# Shaping a minibinder against TsaE

A tyrosine on a helix of the target sits where two kinds of surface meet: a hydrophobic patch of methionine, valine and leucine, and a run of acidic side chains. The target is the tRNA threonylcarbamoyladenosine biosynthesis protein TsaE, and the binder is a 72-residue miniprotein. All structures here are computed, and the effect of each mutation is judged from a predicted interface rather than measured.

Target sequence: MDTLRTHSETETIQAGRQFALQLKPGDIVACYGELGSGKTRFIKGICEALGVREHVASPTFTIMNVYSAGSTPVYHFDLYRIASYSELDELGFEEYALDDGICLIEWAEKADEVLPRERYEVRFQLGASEQERELSISRLYGVAA

Starting binder sequence: RRKVAVVEADVGSPEFKRSFSRALVDAKARDGRPDIVIVVDSAGREVTDPEKQRELREFAKRVFGIDDVRFR

In silico complex, binder last:
């Protein structure tokens, strides 16, 4: 629905900070985009705005980081290494997605089959120049049959 | 120097990885990332099955990047 263009990592972080103002406990932010497209920078901005004091980095060699935003947990997933739904099931991914925390997911296409319908989707594309990124932000709702 | 978390998991359950994941997530949310995780069974039984120990060590490393998992 909304399209943003950013021209630096700093601007992408700021976009995340601004986006976070609408987030509430229980919200899910599903991020889609290639490596280096700005997903982790955007998530860093979200976490900063939520008051997360821990160092925020992509869980490059892991699947999950957990942060605290006051009394609200923030679940930061990087699903790049997930090979099957069975692995998501083993870690209890669905329980975190349904929890009262805020769920921030990189490589969210790996979890499309189990993600709640009501979620934010942020799609990242590289722009025309080296540092330019294009972010498409939308809110999905449940659709009545 | 090194942060230790004692986590309680239902090691006898077929859902033991999920139980362990929840316990560790709660500990990390409360106290931050640990360097050492000590697993205790919810029923108080000693965790002696080497296959379960191996599976939990592998799970902790893959999901959370924790290399030092010990059992009581």
């Amino acid at each position: 629905m909304d399209t943003l263009r950013t021209h630096s990592e700093t601007e992408t972080i700021q976009a995340g900070r601004q986006f976070a103002l609408q987030l509430k406990p229980g919200d899910i932010v599903a991020c889609y985009g290639e490596l280096g497209s700005g997903k982790t920078r955007f998530i860093k901005g979200i976490c900063e705005a939520l008051g997360v004091r821990e160092h925020v980095a992509s869980p490059t060699f892991t699947i999950m980081n957990v942060y605290s935003a006051g009394s609200t947990p923030v679940y930061h997933f990087d699903l790049y290494r997930i090979a099957s739904y069975s692995e998501l099931d083993e870690l209890g991914f669905e329980e975190y997605a349904l929890d009262d925390g805020i769920c921030l997911i990189e490589w969210a296409e790996k979890a499309d089959e189990v993600l709640p319908r009501e979620r934010y989707e942020v799609r990242f594309q590289l722009g025309a120049s080296e540092q330019e990124r294009e972010l498409s932000i939308s809110r999905l709702y449940g659709v009545a049959a | 120097r090194r942060k230790v978390a004692v986590v309680e998991a239902d090691v006898g359950s077929p859902e033991f990885k999920r139980s362990f994941s929840r316990a560790l997530v709660d500990a990390k949310a409360r106290d931050g990332r640990p360097d050492i995780v000590i697993v205790v069974d919810s029923a108080g039984r000693e965790v002696t099955d080497p296959e379960k120990q191996r599976e939990l060590r592998e799970f902790a490393k893959r999901v959370f990047g924790i290399d030092d998992v010990r059992f009581r």

The binder presents two helices. On the first, Lys17 and Arg18 face the target's acidic residues, while Ser21, Arg22 and Val25 gather around that tyrosine, target Tyr96. On the second, Phe59, Arg62, Val63 and Phe64 meet a surface that includes target Ile63, Met64 and Leu91. Each candidate is made from the best design so far, called the incumbent, and compared with it. Mutations always refer to the binder.

## 1. Arg18→Phe

Arg18→Phe, in the first helix, weakens the modelled interaction. The arginine forms salt bridges with target Asp89 and Glu95, hydrogen-bonds to that aspartate's backbone and rests against target Gly92. Phenylalanine offers neither charge nor a side-chain hydrogen bond, which may explain why the candidate cannot be placed reliably. The starting design remains the incumbent.

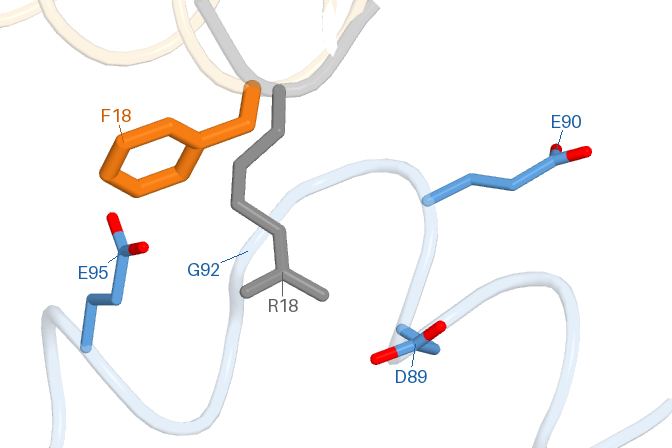
Arg18→Phe overlaid on the earlier pose, with the old side chain gray, the new one orange, and target Asp89, Glu90, Gly92 and Glu95 blue. Each close-up shows one of several predicted models, with close polar atoms joined by dashes; some don't hold up in repeat predictions, and the text doesn't count them.

## 2. Phe64→Tyr and Gly65→Ala

With Phe64→Tyr and Gly65→Ala, the candidate is far less likely to bind, by the model. In the incumbent, Phe64 of the second helix lies against target Met64, and Gly65 in the following loop grazes target Thr62. The new pose is uncertain. An added hydroxyl or a less flexible loop could be responsible, and both mutations are dropped.

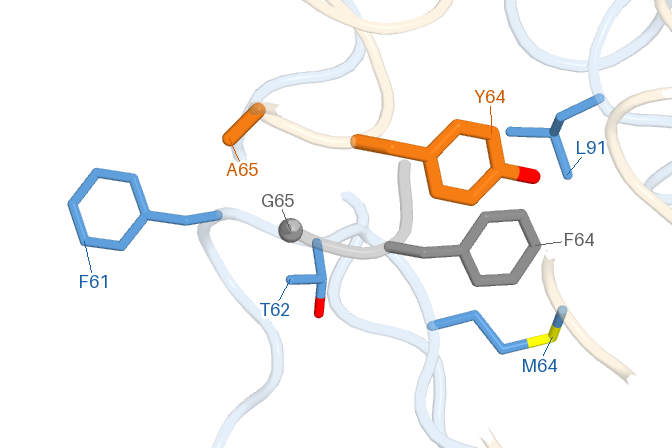
Phe64→Tyr and Gly65→Ala beside target Phe61, Thr62, Met64 and Leu91.

## 3. Arg18→Asn and Lys61→Arg

Pairing Arg18→Asn with Lys61→Arg makes the modelled interaction much weaker, leaving no dependable pose. Asparagine is short and neutral, so it cannot reproduce the salt bridges to target Asp89 and Glu95. Binder Lys61, in the second helix, only brushes target Phe61 and Thr62. The lost charge is a plausible cause, though the pair does not isolate it.

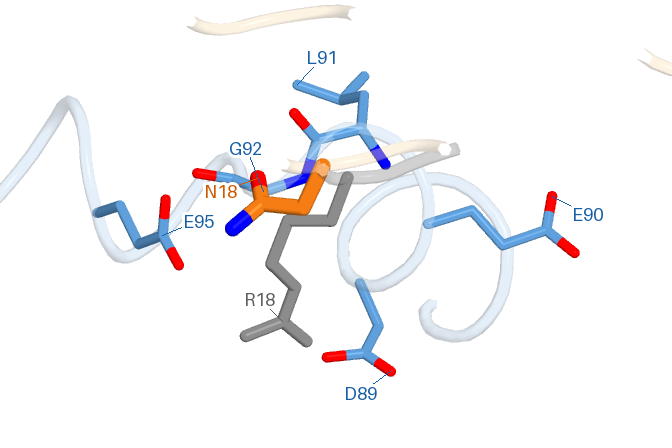
Arg18→Asn superimposed on the earlier pose, near target Asp89, Glu90, Leu91, Gly92 and Glu95.

## 4. Ser21→Asn

Ser21→Asn strengthens the modelled interaction. This first-helix serine hydrogen-bonds to target Tyr96 and the backbone of target Leu91, and asparagine keeps both partners. Its longer amide may reach them more comfortably, but the contacts show no obvious gain: a backbone hydrogen bond to target Tyr96 disappears, as does the packing of binder Phe59 against target Glu90. This candidate becomes the incumbent.

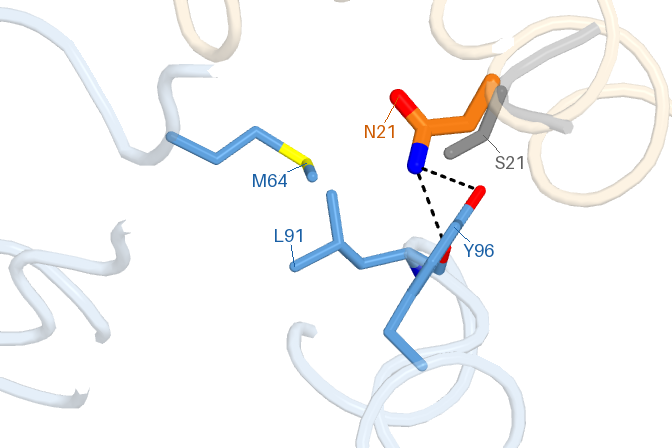
Ser21→Asn among target Met64, Leu91 and Tyr96.

## 5. Val25→Thr

After Val25→Thr, predicted binding is far less likely. From the first helix, the valine nestles among target Met64, Val66, Tyr75 and Tyr96, whereas the candidate finds no convincing placement. Threonine has nearly the same shape but exchanges a methyl for a hydroxyl, which is probably costly to bury in this hydrophobic patch.

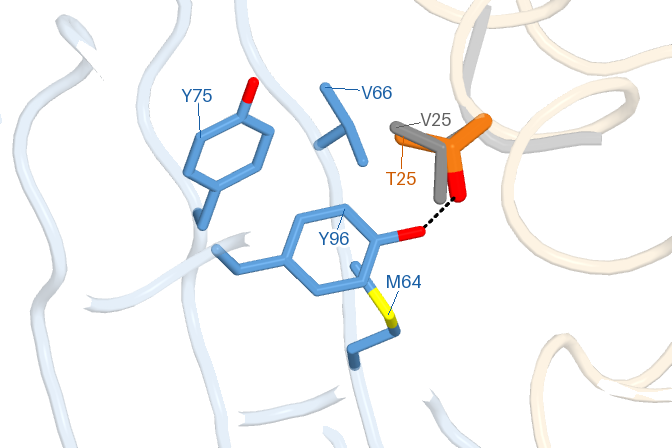
Val25→Thr facing target Met64, Val66, Tyr75 and Tyr96.

## 6. Arg18→Leu

Arg18→Leu greatly weakens the modelled interaction. The incumbent's arginine packs against target Gly92 and Glu95 while pairing its charge with target Asp89 and Glu95. Leucine could supply only the packing, and the candidate's pose is unreliable. Hydrocarbon alone seems a poor match for this acidic surface.

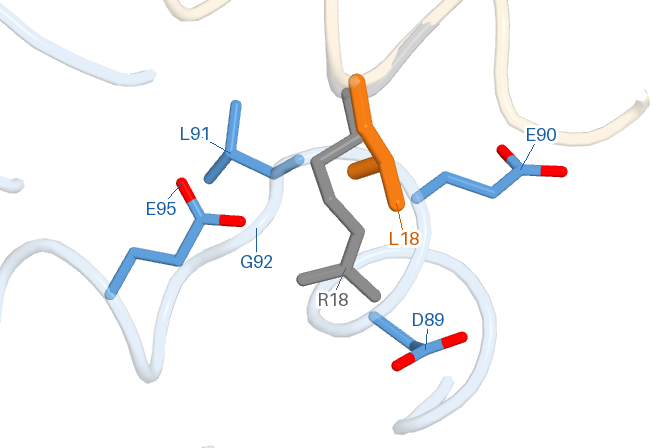
Arg18→Leu laid onto the earlier pose, with target Asp89, Glu90, Leu91, Gly92 and Glu95.

## 7. Arg18→Tyr and Phe64→Trp

The candidate carrying Arg18→Tyr and Phe64→Trp is, by the model, much less likely to bind. Tyrosine removes the charge that pairs with target Asp89 and Glu95, and tryptophan enlarges the ring that sits on target Met64. With two changes and no trustworthy pose, the loss cannot be assigned to either.

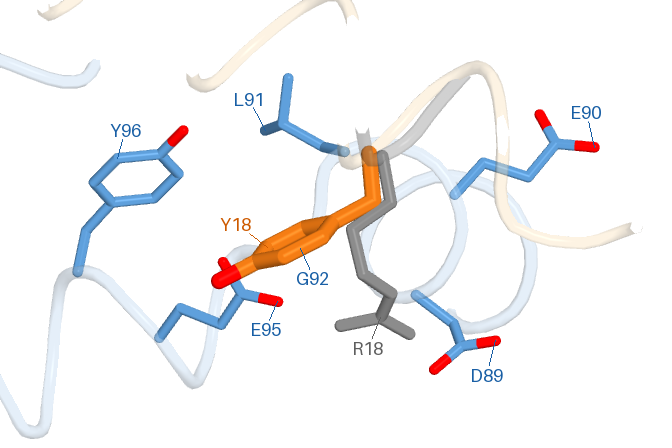
Arg18→Tyr overlaid on the earlier pose, near target residues including Asp89, Gly92, Glu95 and Tyr96.

## 8. Arg22→Val

With Arg22→Val, the modelled interaction becomes far weaker. This first-helix arginine lies against target Tyr96 and hydrogen-bonds to it through the binder's backbone. The candidate's placement is unresolved. Valine may be too short to cover the ring, and it also favors helices less and removes a positive charge near an acidic surface.

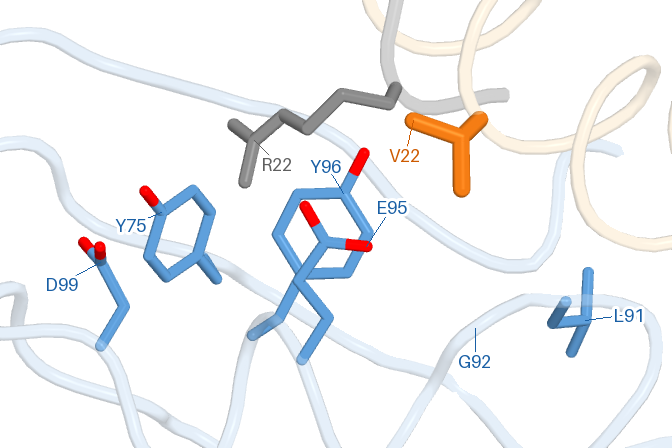
Arg22→Val with target Tyr75, Leu91, Gly92, Glu95, Tyr96 and Asp99.

## 9. Val63→Ala

Val63→Ala sharply lowers the predicted likelihood of binding. This second-helix valine makes backbone-to-backbone hydrogen bonds with target Ile63 and Met64, and packs against both of them and target Leu91. Alanine retains the backbone groups, yet yields no dependable pose, suggesting that side-chain packing helps hold those bonds in place.

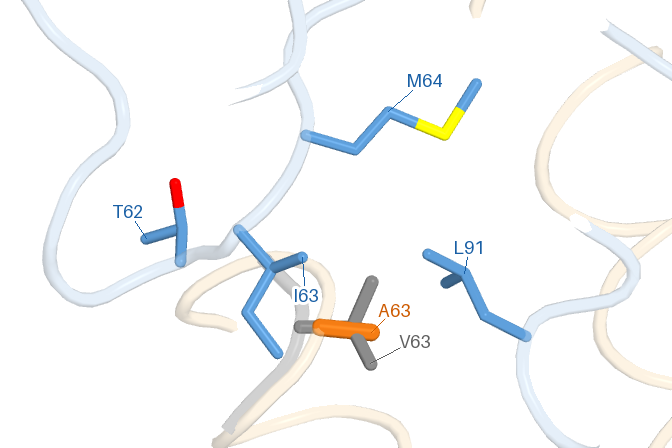
Val63→Ala beside target Thr62, Ile63, Met64 and Leu91.

## 10. Asn21→Ala

Asn21→Ala leaves the modelled interaction much weaker. A methyl group cannot replace the amide's hydrogen bonds to target Tyr96 and the backbone of target Leu91, and the pose becomes uncertain. Since serine and asparagine both make these bonds, the polar group appears to matter. Asn21 stays in the binder.

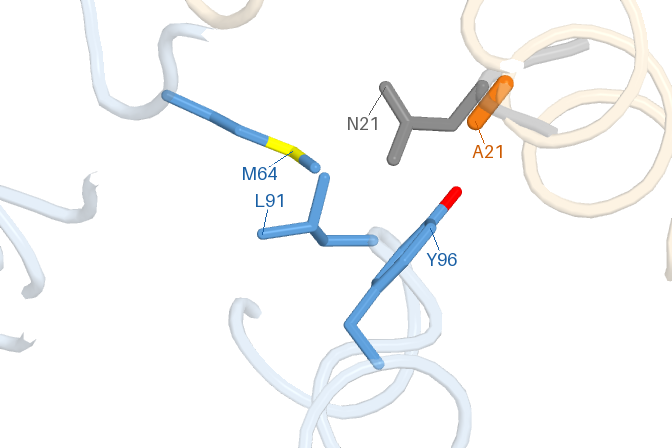
Asn21→Ala near target Met64, Leu91 and Tyr96.

## 11. Lys28→Ile

Lys28→Ile makes the modelled interaction far stronger. The lysine, in the first helix, scarcely reaches target Val66, whereas isoleucine settles against it. A branched hydrocarbon suits this valine and probably extends the hydrophobic contact around binder Val25. Although binder Val63 no longer packs against target Met64, the candidate takes over as incumbent, carrying Asn21 and Ile28.

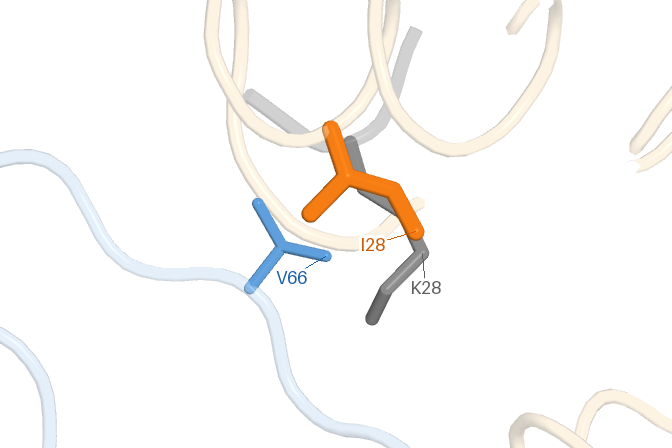
Lys28→Ile next to target Val66.

## 12. Glu55→Lys

With Glu55→Lys, the model finds binding less likely. Neither side chain at this second-helix position keeps a steady contact with the target, although elsewhere binder Arg18 loses its packing against target Glu95. The charge reversal may act indirectly, but the contacts do not show how. The incumbent stands.

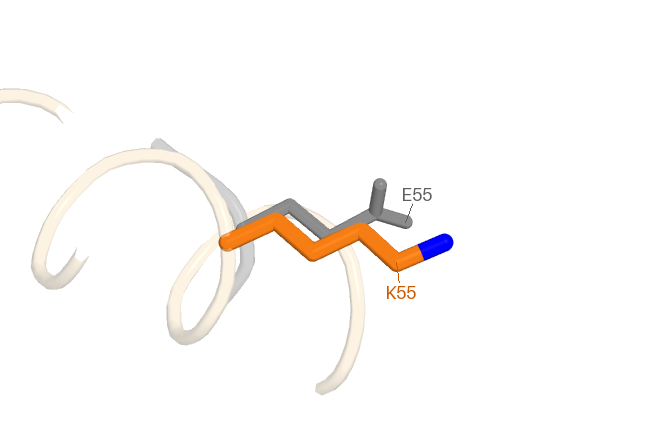
Glu55→Lys, with no target residue close enough to draw.

## 13. Asn21→Asp

Asn21→Asp produces a large drop in modelled interaction strength, and no reliable pose emerges. Aspartate matches asparagine in size but, unlike asparagine or serine, cannot donate a side-chain hydrogen bond to the backbone of target Leu91. It also brings negative charge toward an acidic region. Either difference could account for the loss.

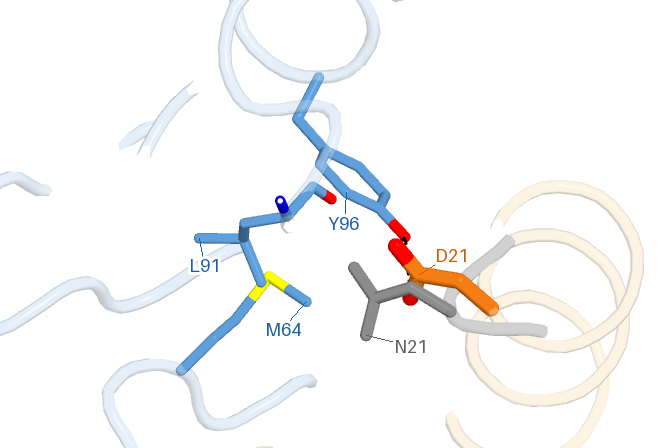
Asn21→Asp among target Met64, Leu91 and Tyr96.

## 14. Val25→Phe

The Val25→Phe candidate is far less likely to bind, according to the model. Valine fits among target Met64, Val66, Tyr75 and Tyr96, where a phenyl ring may be too bulky, though the new pose is too uncertain to confirm crowding. Together with the threonine result, this suggests a site for something both compact and nonpolar.

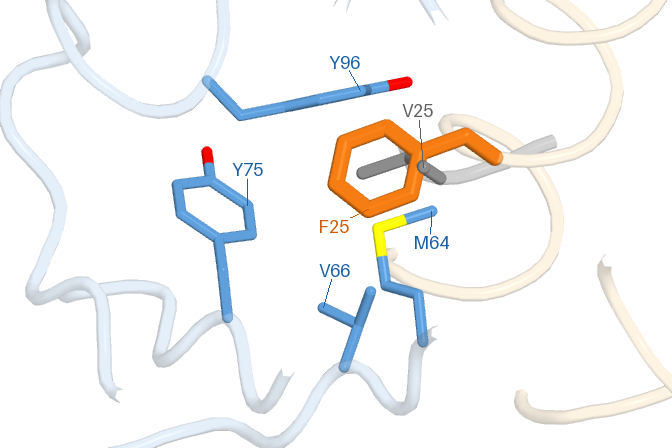
Val25→Phe facing target Met64, Val66, Tyr75 and Tyr96.

## 15. Glu15→Lys and Ala29→Lys

Together, Glu15→Lys and Ala29→Lys strengthen the modelled interaction. In the binder's first helix, Ala29 makes a backbone hydrogen bond to target Ser68; lysine instead lies along target Pro73 and hydrogen-bonds to target Tyr75. Binder position 15, in a loop, has no steady contact before or after, though added positive charge could suit the acidic site. Neither mutation can be credited alone.

Elsewhere, binder Arg62 gains a backbone hydrogen bond with target Ile63. Binder Arg22 and Val25 lose their contacts with target Tyr75, and binder Arg18 stops packing against target Glu95. Both lysines are carried into the new incumbent.

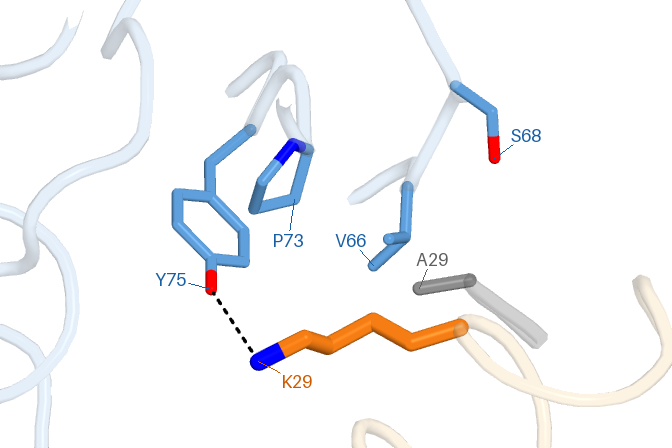
Ala29→Lys with target Val66, Ser68, Pro73 and Tyr75.

## 16. Ile28→Pro and Phe64→Tyr

Combining Ile28→Pro with Phe64→Tyr makes the modelled interaction far weaker. Proline gives up the contact with target Val66, while tyrosine still rests on target Met64. Binder Val25 loses its own contact with that methionine. Binder Arg18 regains packing against target Glu95 but loses its hydrogen bond to target Asp89 and a salt bridge to target Glu94. Proline may distort the first helix, yet tyrosine also appears in candidate 2 and could share the blame.

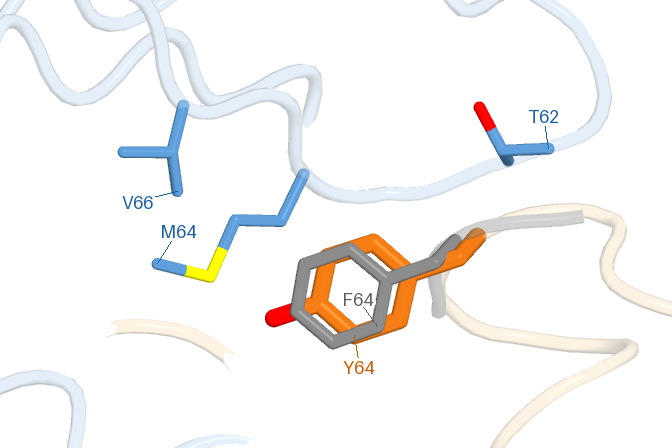
Phe64→Tyr beside target Thr62, Met64 and Val66.

## 17. Lys3→Ile

Lys3→Ile leaves the modelled interaction essentially unchanged. The position lies in the binder's first strand, where neither residue makes a lasting contact with the target, so the added hydrophobic surface presumably has nothing to engage. The incumbent keeps its lysine.

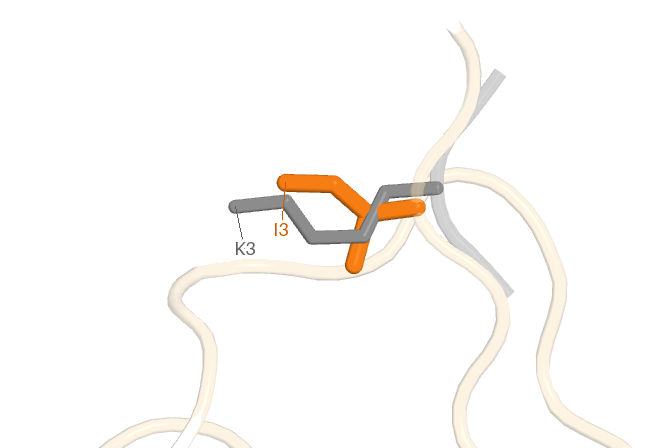
Lys3→Ile, with no target residue near enough to show.

## 18. Arg18→Gln

With Arg18→Gln, predicted binding becomes less likely. Glutamine preserves the hydrogen bonds to the backbones of target Asp89 and Glu90, and packs against both residues and target Gly92. What disappears is the set of salt bridges to target Asp89, Glu94 and Glu95. This points to the value of positive charge, which every replacement tried here lacks. Arginine is retained.

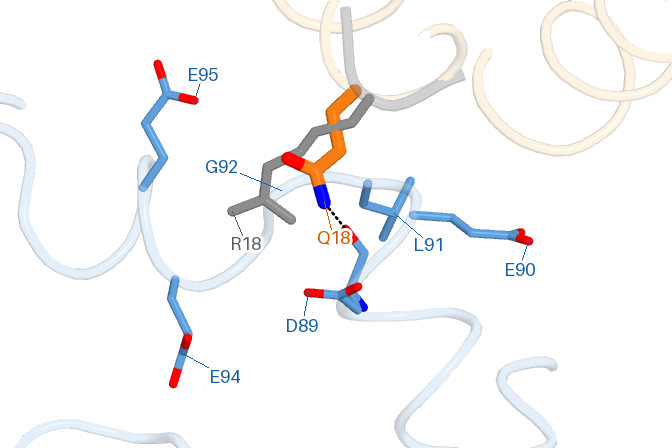
Arg18→Gln among target Asp89, Glu90, Leu91, Gly92, Glu94 and Glu95.

## What TsaE wants from a binder

The best design is candidate 15, which carries Glu15→Lys, Ser21→Asn, Lys28→Ile and Ala29→Lys. Its interface is predicted with confidence, and its modelled interaction is far stronger than that of the starting design.

Final binder sequence: RRKVAVVEADVGSPKFKRSFNRALVDAIKRDGRPDIVIVVDSAGREVTDPEKQRELREFAKRVFGIDDVRFR

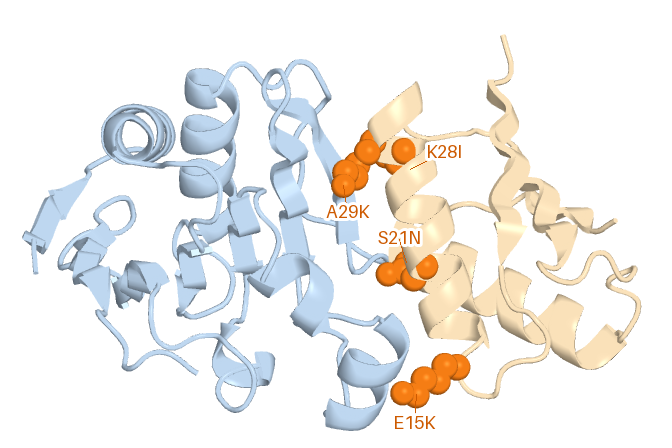
The final complex, with the target pale blue, the binder pale orange and the side chains that differ from the start as orange spheres.

Along the binder's first helix, the predictions favor arginine at position 18 to meet the acidic cluster, and a hydrogen-bond donor at 21, with asparagine ahead of serine. They favor arginine over valine at 22, against target Tyr96. The hydrophobic patch is best served by compact valine at 25 and isoleucine at 28, both touching target Val66. Lysines at binder positions 15 and 29 are favored as a pair.

On the second helix, the predictions favor valine at 63, which combines packing with backbone hydrogen bonds. Phenylalanine at 64 is the safer choice against target Met64, although its replacements appear only alongside other mutations.

The changes to avoid in the binder, by the model, are a neutral residue at 18, alanine or aspartate at 21, polarity or bulk at 25, smaller side chains at 22 or 63, lysine at 55 and, probably, proline at 28.